User: The target is a cadherin domain of human Protocadherin Fat 4.

Target sequence: AQALYKVEINENTLTGTDIIQVFAADGDEGTNGQVRYGIVNGNTNQEFRIDSVTGAITVAKPLDREKTPTYHLTVQATDRGSTPRTDTSTVSIVLLDINDFVPVF

Starting antibody Fv: VH: QVQLVQSGAEVKKPGASVKVSCKASGYTFTNPSMHWVRQAPGQGLEWVGWILINSGRAFYAQKFRGRVTMTRDTSISTAYMELSRLRSDDTAVYYCARRNPGGGHTDMDYWGRGTLVTVSS VL: QAVLTQPPSVSGAPGQRVTISCTGSSSNIGAGEEVHWYQQLPGTAPKLLIYGDNERPSGVPDRFSGSKSGTSASLAITGLQAEDEADYYCQSRDDDDGDLVFGGGTQLTVL

Backbone model:
Amino acid sequence: AQALYKVEINENTLTGTDIIQVFAADGDEGTNGQVRYGIVNGNTNQEFRIDSVTGAITVAKPLDREKTPTYHLTVQATDRGSTPRTDTSTVSIVLLDINDFVPVF
Amino acid sequence: QVQLVQSGAEVKKPGASVKVSCKASGYTFTNPSMHWVRQAPGQGLEWVGWILINSGRAFYAQKFRGRVTMTRDTSISTAYMELSRLRSDDTAVYYCARRNPGGGHTDMDYWGRGTLVTVSS
Amino acid sequence: QAVLTQPPSVSGAPGQRVTISCTGSSSNIGAGEEVHWYQQLPGTAPKLLIYGDNERPSGVPDRFSGSKSGTSASLAITGLQAEDEADYYCQSRDDDDGDLVFGGGTQLTVL
């Protein structure tokens, strides 16, 4: 679990691509499904979405580095207990120019 | 074209384990999650769990926790489901199905043909 | 026991409209979870028919439609054809435990 996640992705990353997975920091080490995730800030055009169960963040719309080169998503994790607790993390996403990302191997 | 090719039918005794494979082709294997769904003879569909292929993290239906393990090998584009301590009521066709990358998080657009697992004494 | 309730069977004549209901609860459909529909022809794997309550995948004719209201969803088939004879399943997610859940299935017979 981390307070800050960083990822760099190519601006032409396809819709449906999982780009990073967040994991709640505050003792949810138990069973699957006891924490729910949401993006609560930084996603104004909804270019990304998060699976509420797994914490996987997925590209939801085509990306355009010239319009938005960097995103700072605030992700909230909520414990589903009778007295729910909430924690947050920041996911920084940097879009790379296709010319700057040329992995030839 | 997307294809999910599953391993062949299995016959097992109670108490044994089974591992079913699902080889994907026609798309980038690491992007969408893979689900496993079973169907007992003459019965409906029952979700077993899913695996996030990129990370390898799996999420199991509450009913199967402690008996199921889902894994993948990205080098051969193959997902696996292993079910242990088999009982006769685990007799079913087991399908792999990929998460619909153009849809939501929970719909499944392509399914394998299924693997029949028969558990009998 | 299916978490989502469907009628066990429905029938209709060619050209008619039929609907298949999918009744959930406040912990799944009523919590705002999406509903998806699958068609299963005899001896085959399920095929995605409707996703996200009312969206059709490419290749699914527009005579198939989905809707959702309250704790329930409905699949409508207009212009019923013989090849529509199949089992139909709704699917959602249970907000209490995070599991995906299916209806019990509906056998459609075309008379």

Model: All structures and binding effects described here are computed predictions, not laboratory measurements.

User: Numbering each chain sequentially, heavy L52 rests against target Q21 and A56, and heavy S55 hydrogen-bonds to that glutamine. Is binding diminished in the heavy L52K+S55H variant?

Model: Yes, predicted binding is diminished. No reliable pose emerges, though lysine may suit a nonpolar packing site poorly. The starting design remains the baseline, which only an improvement replaces.

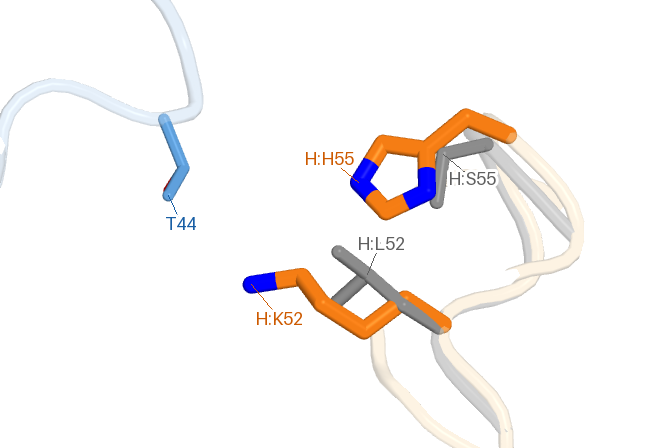
Heavy L52K+S55H near target T44, with the old binder overlaid on the new pose, old side chains gray, new ones orange and target residues blue. Each close-up shows one of several predicted models, with close polar atoms joined by dashes; the text counts only contacts that most of the models share.

User: Light G98 grazes target R36 and V53. Say we engineer in light G98V: gain, loss, or no real change?

Model: A predicted loss. The pose is uncertain, but the loop may need glycine's small size or flexibility.

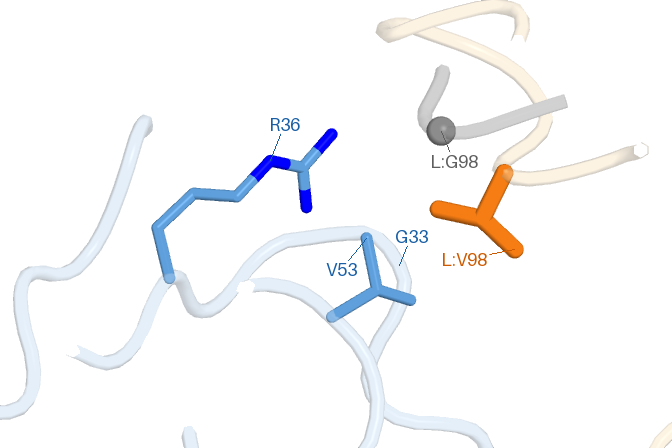
Light G98V with target G33, R36 and V53.

User: Heavy H105 leans on target R49, and light D95's backbone hydrogen-bonds to target R36 and R80. Does heavy H105E + light D95E leave binding intact?

Model: Yes, predicted binding is essentially untouched. Without a dependable pose, the contacts cannot explain why.

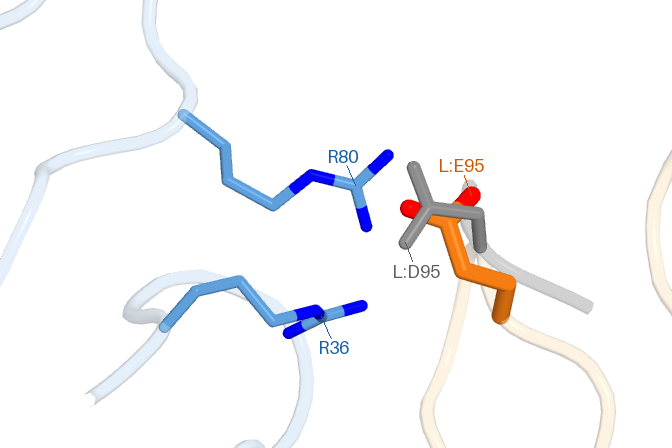
Light D95E with target R36 and R80.

User: Heavy F59 contacts target T54, while heavy R99 hydrogen-bonds to target G16's backbone, near the like-charged target R49. Would heavy F59H+R99N help or hurt?

Model: It is predicted to hurt. The geometry is unresolved; weaker packing or the loss of arginine's reach could be responsible.

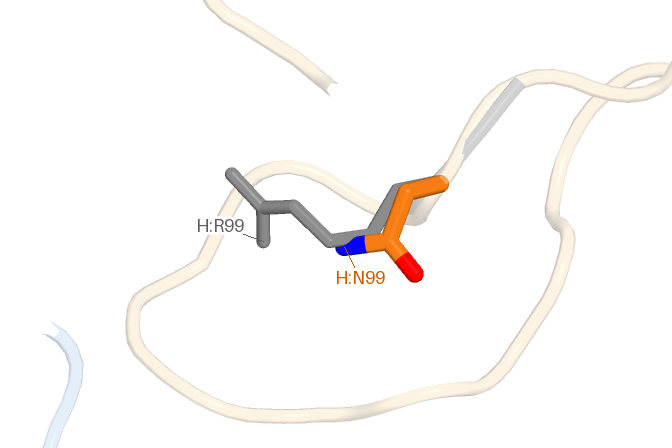
Heavy R99N, with the old binder overlaid on the new pose and no target residue within drawing range.

User: Heavy N31 sits against target T17, and heavy H105 against target R49. Does heavy N31D+H105Y damage the interface?

Model: No, binding is expected to hold. Both contacts persist, heavy D31 adds a backbone hydrogen bond with target D18, and heavy Y105 reaches target D51. Losses elsewhere, including heavy W50's contact with that aspartate, may offset this.

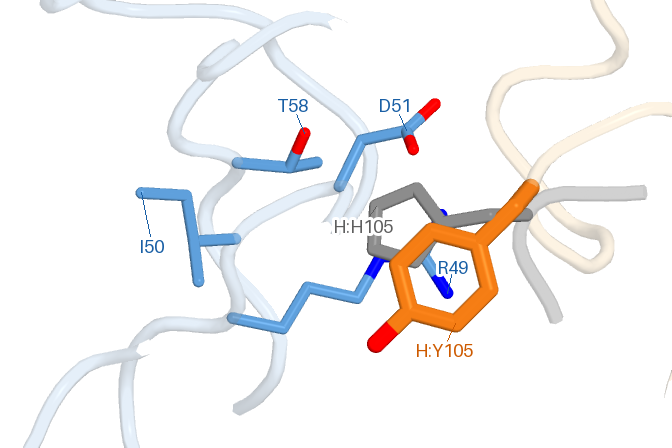
Heavy H105Y with target R49, I50, D51 and T58.

User: Light R93 salt-bridges target D51, hydrogen-bonds to target S52 and touches target V53; heavy H105 meets target R49. Briefly: heavy H105T + light R93S and binding?

Model: Predicted binding is impaired. No pose is trustworthy, but serine cannot keep the salt bridge, a plausible cause.

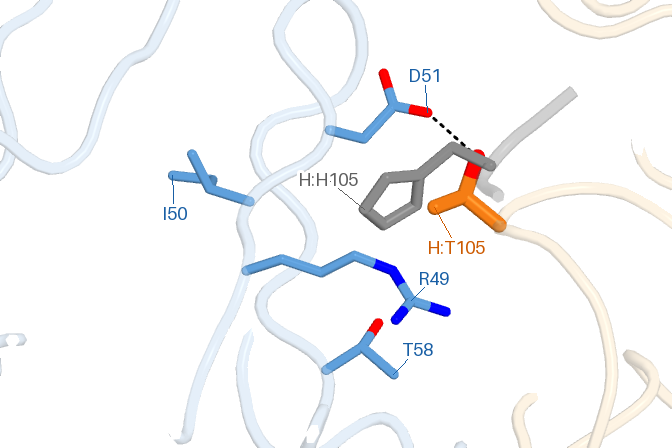
Heavy H105T with target R49, I50, D51 and T58.

User: Is binding diminished by heavy H105S alone, which removes the ring lying against target R49?

Model: No, predicted binding is enhanced, and this becomes the baseline. Serine only brushes target R49 and D51, so a small polar residue may fit more comfortably beside these charges.

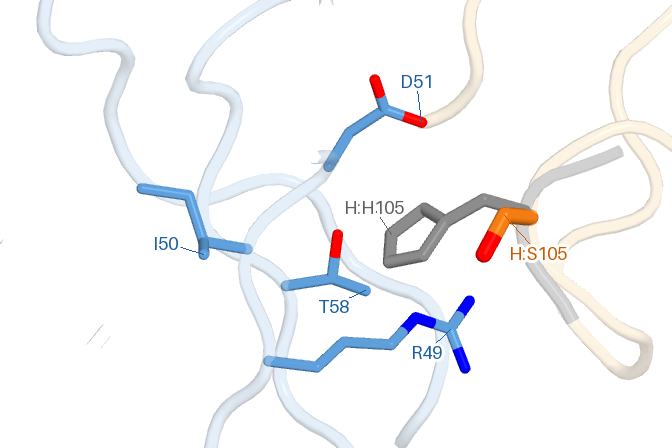
Heavy H105S with target R49, I50, D51 and T58.

User: Heavy R99 now salt-bridges target D18 besides bonding to target G16, and heavy G104's backbone bonds to target R49. With heavy R99K+G104S, gain, loss, or no real change?

Model: Probably a loss, as modelled. The pose shifts: lysine keeps only the salt bridge, and serine finds no stable contact. The missing hydrogen bonds may matter.

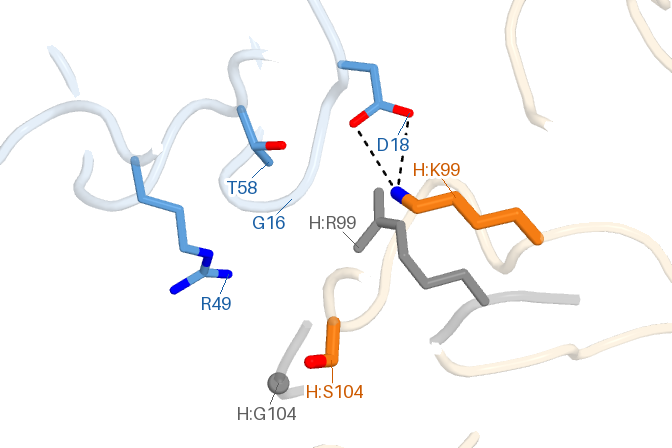
Heavy R99K+G104S with target G16, D18, R49 and T58.

User: Heavy N31 contacts target T17, heavy R57 contacts target F23, and light G98 skims target N32, R36 and V53. Does heavy N31K+R57N + light G98D leave binding intact?

Model: No, it severely impairs predicted binding. With three replacements and no reliable pose, the cause is unclear.

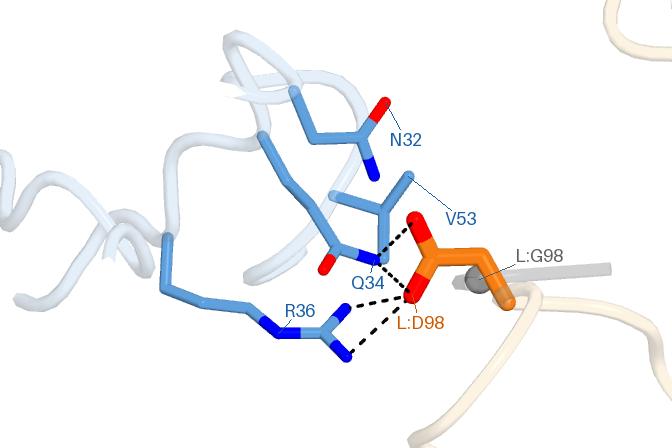
Light G98D with target N32, Q34, R36 and V53.

User: Heavy N31 touches target T17, and heavy S55 hydrogen-bonds to target Q21. Would heavy N31D+S55N help or hurt?

Model: Hurt, by the prediction. Both contacts survive, and aspartate adds a hydrogen bond to target T17. Heavy G104 loses its bond to target R49, but the contacts offer no clear explanation.

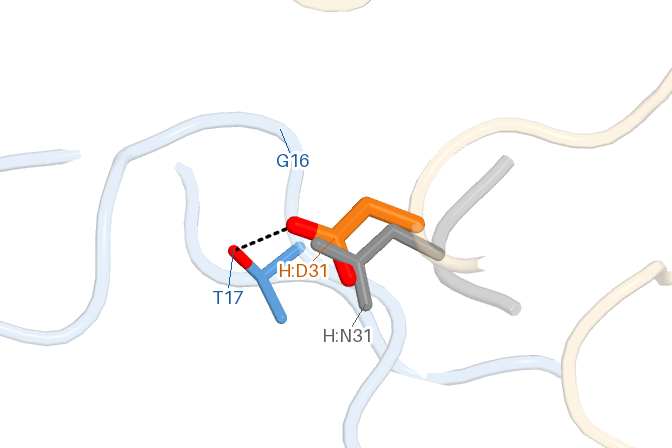
Heavy N31D with target G16 and T17.

User: Heavy R99 engages target G16 and D18, close to target R49. Can you tell me whether heavy R99K alone damages the interface?

Model: Yes, predicted binding suffers greatly, and the pose is uncertain. In this baseline, arginine's broader hydrogen-bonding group may be needed.

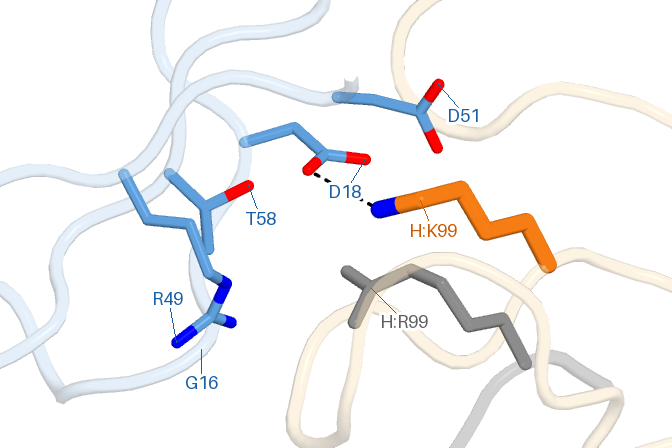
Heavy R99K with target G16, D18, R49, D51 and T58.

User: Light R93 pairs with target D51 and rests on target V53. Briefly: light R93Y and binding?

Model: Predicted binding drops sharply. No dependable pose emerges, but as in the serine trial, losing the positive charge opposite target D51 is a likely reason.

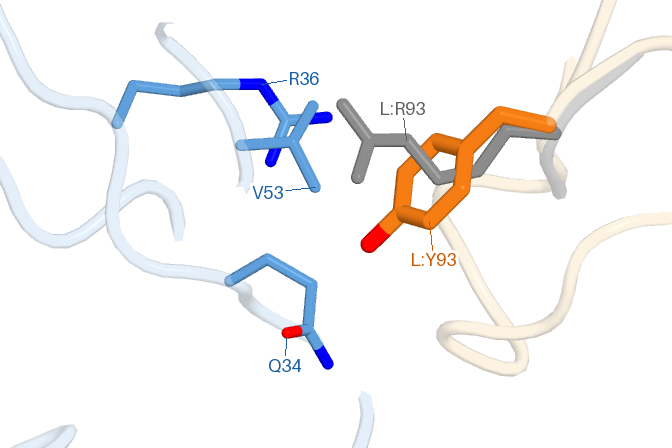
Light R93Y with target Q34, R36 and V53, the old binder overlaid on the new pose.

User: Light G98 lies just within reach of target N32, R36 and V53. Is binding diminished in the light G98Y variant?

Model: Yes, greatly diminished in the prediction. The pose is unresolved, but the valine and tyrosine trials both suggest little tolerance for a side chain here.

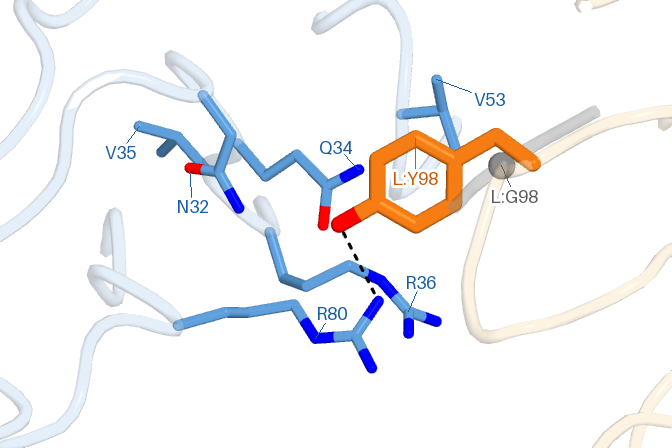
Light G98Y with target N32, Q34, V35, R36, V53 and R80.

User: Heavy P32 grazes target D18, heavy S55 bonds to target Q21, and heavy R99 holds target G16 and D18. Say we introduce heavy P32F+S55N+R99K: gain, loss, or no real change?

Model: A large predicted gain, and all three join the baseline. Phenylalanine lies against target G16 and T17, asparagine keeps the hydrogen bond, and lysine keeps both partners without crowding target R49's charge. The new aromatic packing may contribute, since the other two replacements fare poorly in earlier settings, but no trial isolates it.

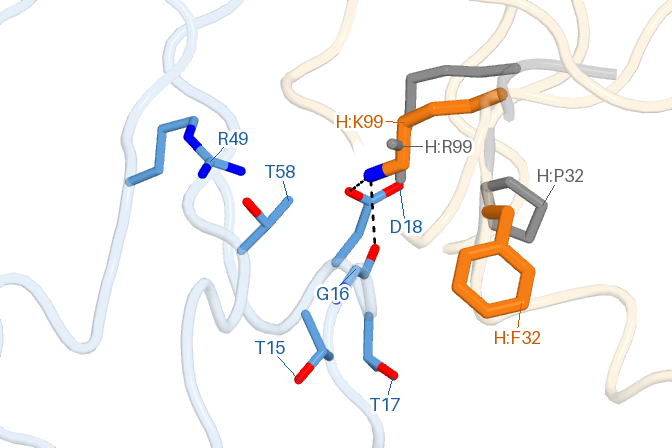
Heavy P32F+R99K with target T15, G16, T17, D18, R49 and T58.

User: Light D95 bonds through its backbone to target R36 and R80, also salt-bridging the latter. Does light D95E leave binding intact?

Model: Yes, modelled binding is essentially unchanged, so the baseline stays. Glutamate directs both kinds of contact to target R36, apparently trading one arginine partner for another.

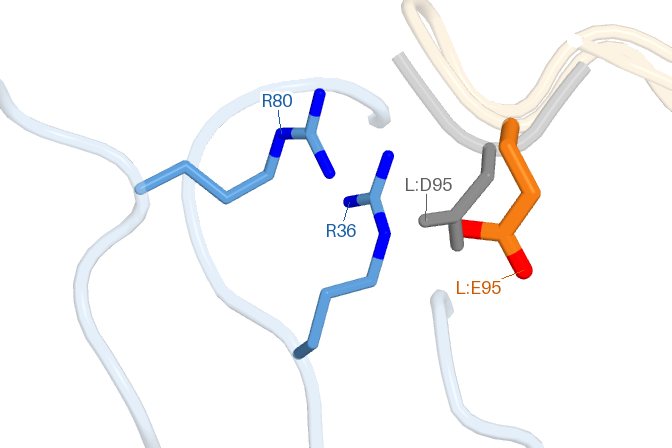
Light D95E with target R36 and R80.

User: Light D96 salt-bridges target R80 and bonds through its backbone to target R36, which light D97 brushes. Would light D96E+D97I help or hurt?

Model: Neither, really, in the prediction. Glutamate keeps only the backbone bond, and isoleucine skims target N32, G33 and R36. That salt bridge may be dispensable, or new heavy-chain contacts may compensate.

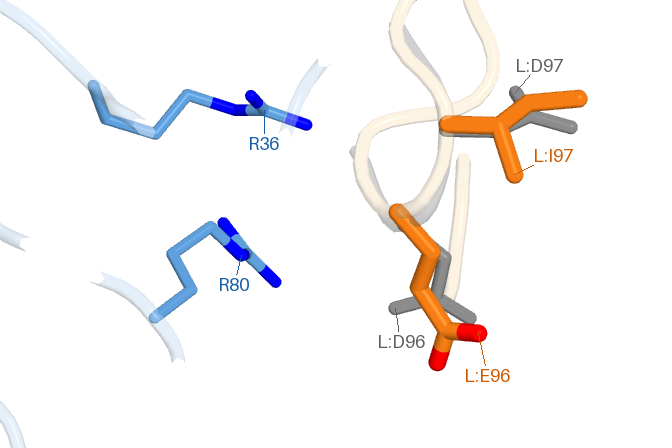
Light D96E+D97I with target R36 and R80.

User: Heavy R57 leans on target F23, and heavy G104 now only grazes target R49. Does heavy R57Y+G104D damage the interface?

Model: No, it is expected to benefit binding, and both enter the baseline. Tyrosine covers target Q21 and F23, while heavy D104's backbone and heavy S105 hydrogen-bond to target R49. Aromatic packing and a negative charge near that arginine could each help.

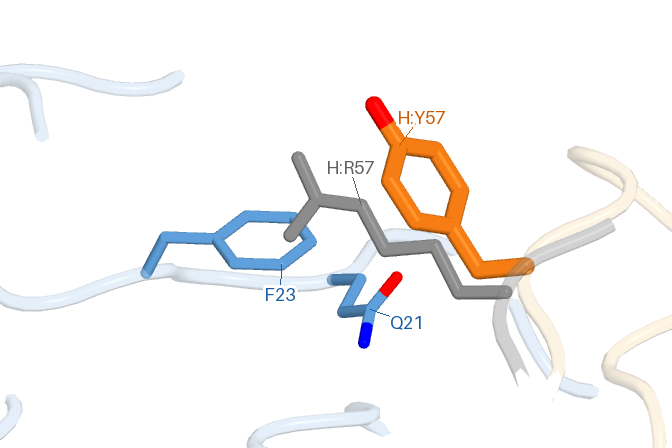
Heavy R57Y with target Q21 and F23.

User: Heavy N55 bonds to target Q21, heavy P101 skims target T15 and G16, and heavy D104's backbone bonds to target R49. Briefly: heavy N55H+P101Y+D104W and binding?

Model: Predicted binding is badly impaired. There is no reliable pose, though three bulkier side chains may overcrowd the interface.

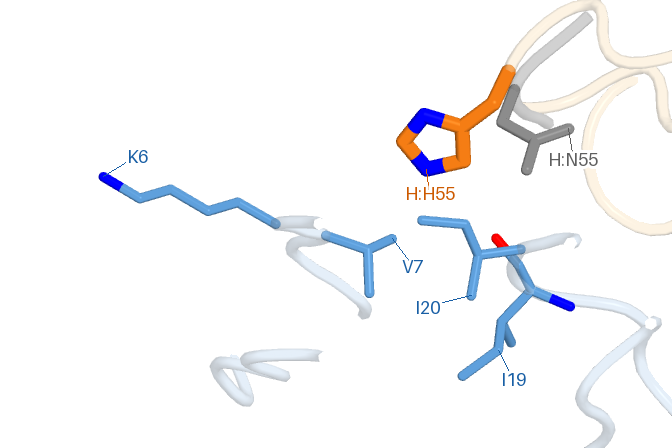
Heavy N55H with target K6, V7, I19 and I20, the old binder overlaid on the new pose.

User: Heavy Y57 covers target Q21 and F23, and heavy D104 and S105 bond to target R49. Is binding diminished by heavy Y57R+D104S+S105P?

Model: Yes, predicted binding is greatly diminished. Arginine still reaches both partners, but serine merely brushes target R49, and proline presses against target R49 and D51. Losing the hydrogen bonds there may contribute.

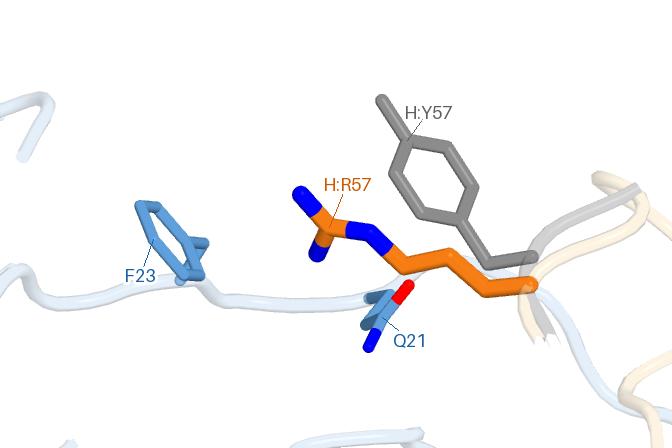
Heavy Y57R with target Q21 and F23.

User: Which design comes out best?

Model: The one carrying heavy P32F+S55N+R57Y+R99K+G104D+H105S, with the light chain unchanged. It is predicted to bind far better than the start.

Its sequence: VH: QVQLVQSGAEVKKPGASVKVSCKASGYTFTNFSMHWVRQAPGQGLEWVGWILINNGYAFYAQKFRGRVTMTRDTSISTAYMELSRLRSDDTAVYYCARKNPGGDSTDMDYWGRGTLVTVSS VL: QAVLTQPPSVSGAPGQRVTISCTGSSSNIGAGEEVHWYQQLPGTAPKLLIYGDNERPSGVPDRFSGSKSGTSASLAITGLQAEDEADYYCQSRDDDDGDLVFGGGTQLTVL

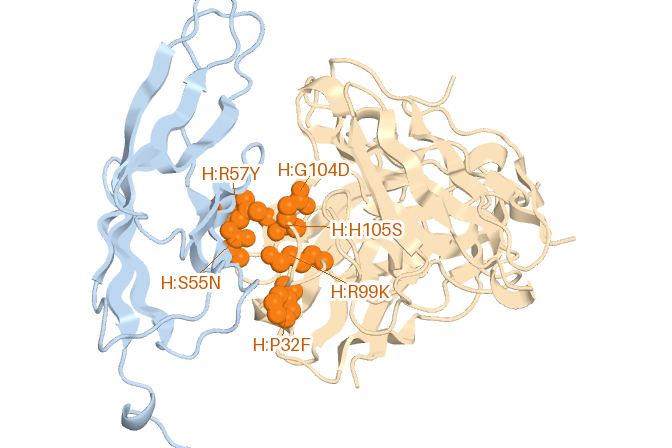
The whole final complex, target pale blue and binder pale orange, with side chains that differ from the start as orange spheres.

User: What does this target want from a binder?

Model: The predictions favor aromatic packing by heavy F32 on target G16 and T17, and by heavy Y57 on target Q21 and F23, although each arrives alongside other replacements. Heavy W50, L52 and F59 supply further packing, and heavy N55 a hydrogen bond to target Q21.

They also favor complementary charges: light R93 against target D51, heavy K99 against target D18, and acidic light 95 and 96 near target R36 and R80. Beside target R49, they prefer small, polar heavy S105, with backbone hydrogen bonds from heavy G103 and D104.

They argue against enlarging light G98, removing light R93's charge, or adding several bulky residues to the heavy loops at once. Context matters too: lysine at heavy 99 is favored only together with heavy F32 and N55, so those three are best kept as a set.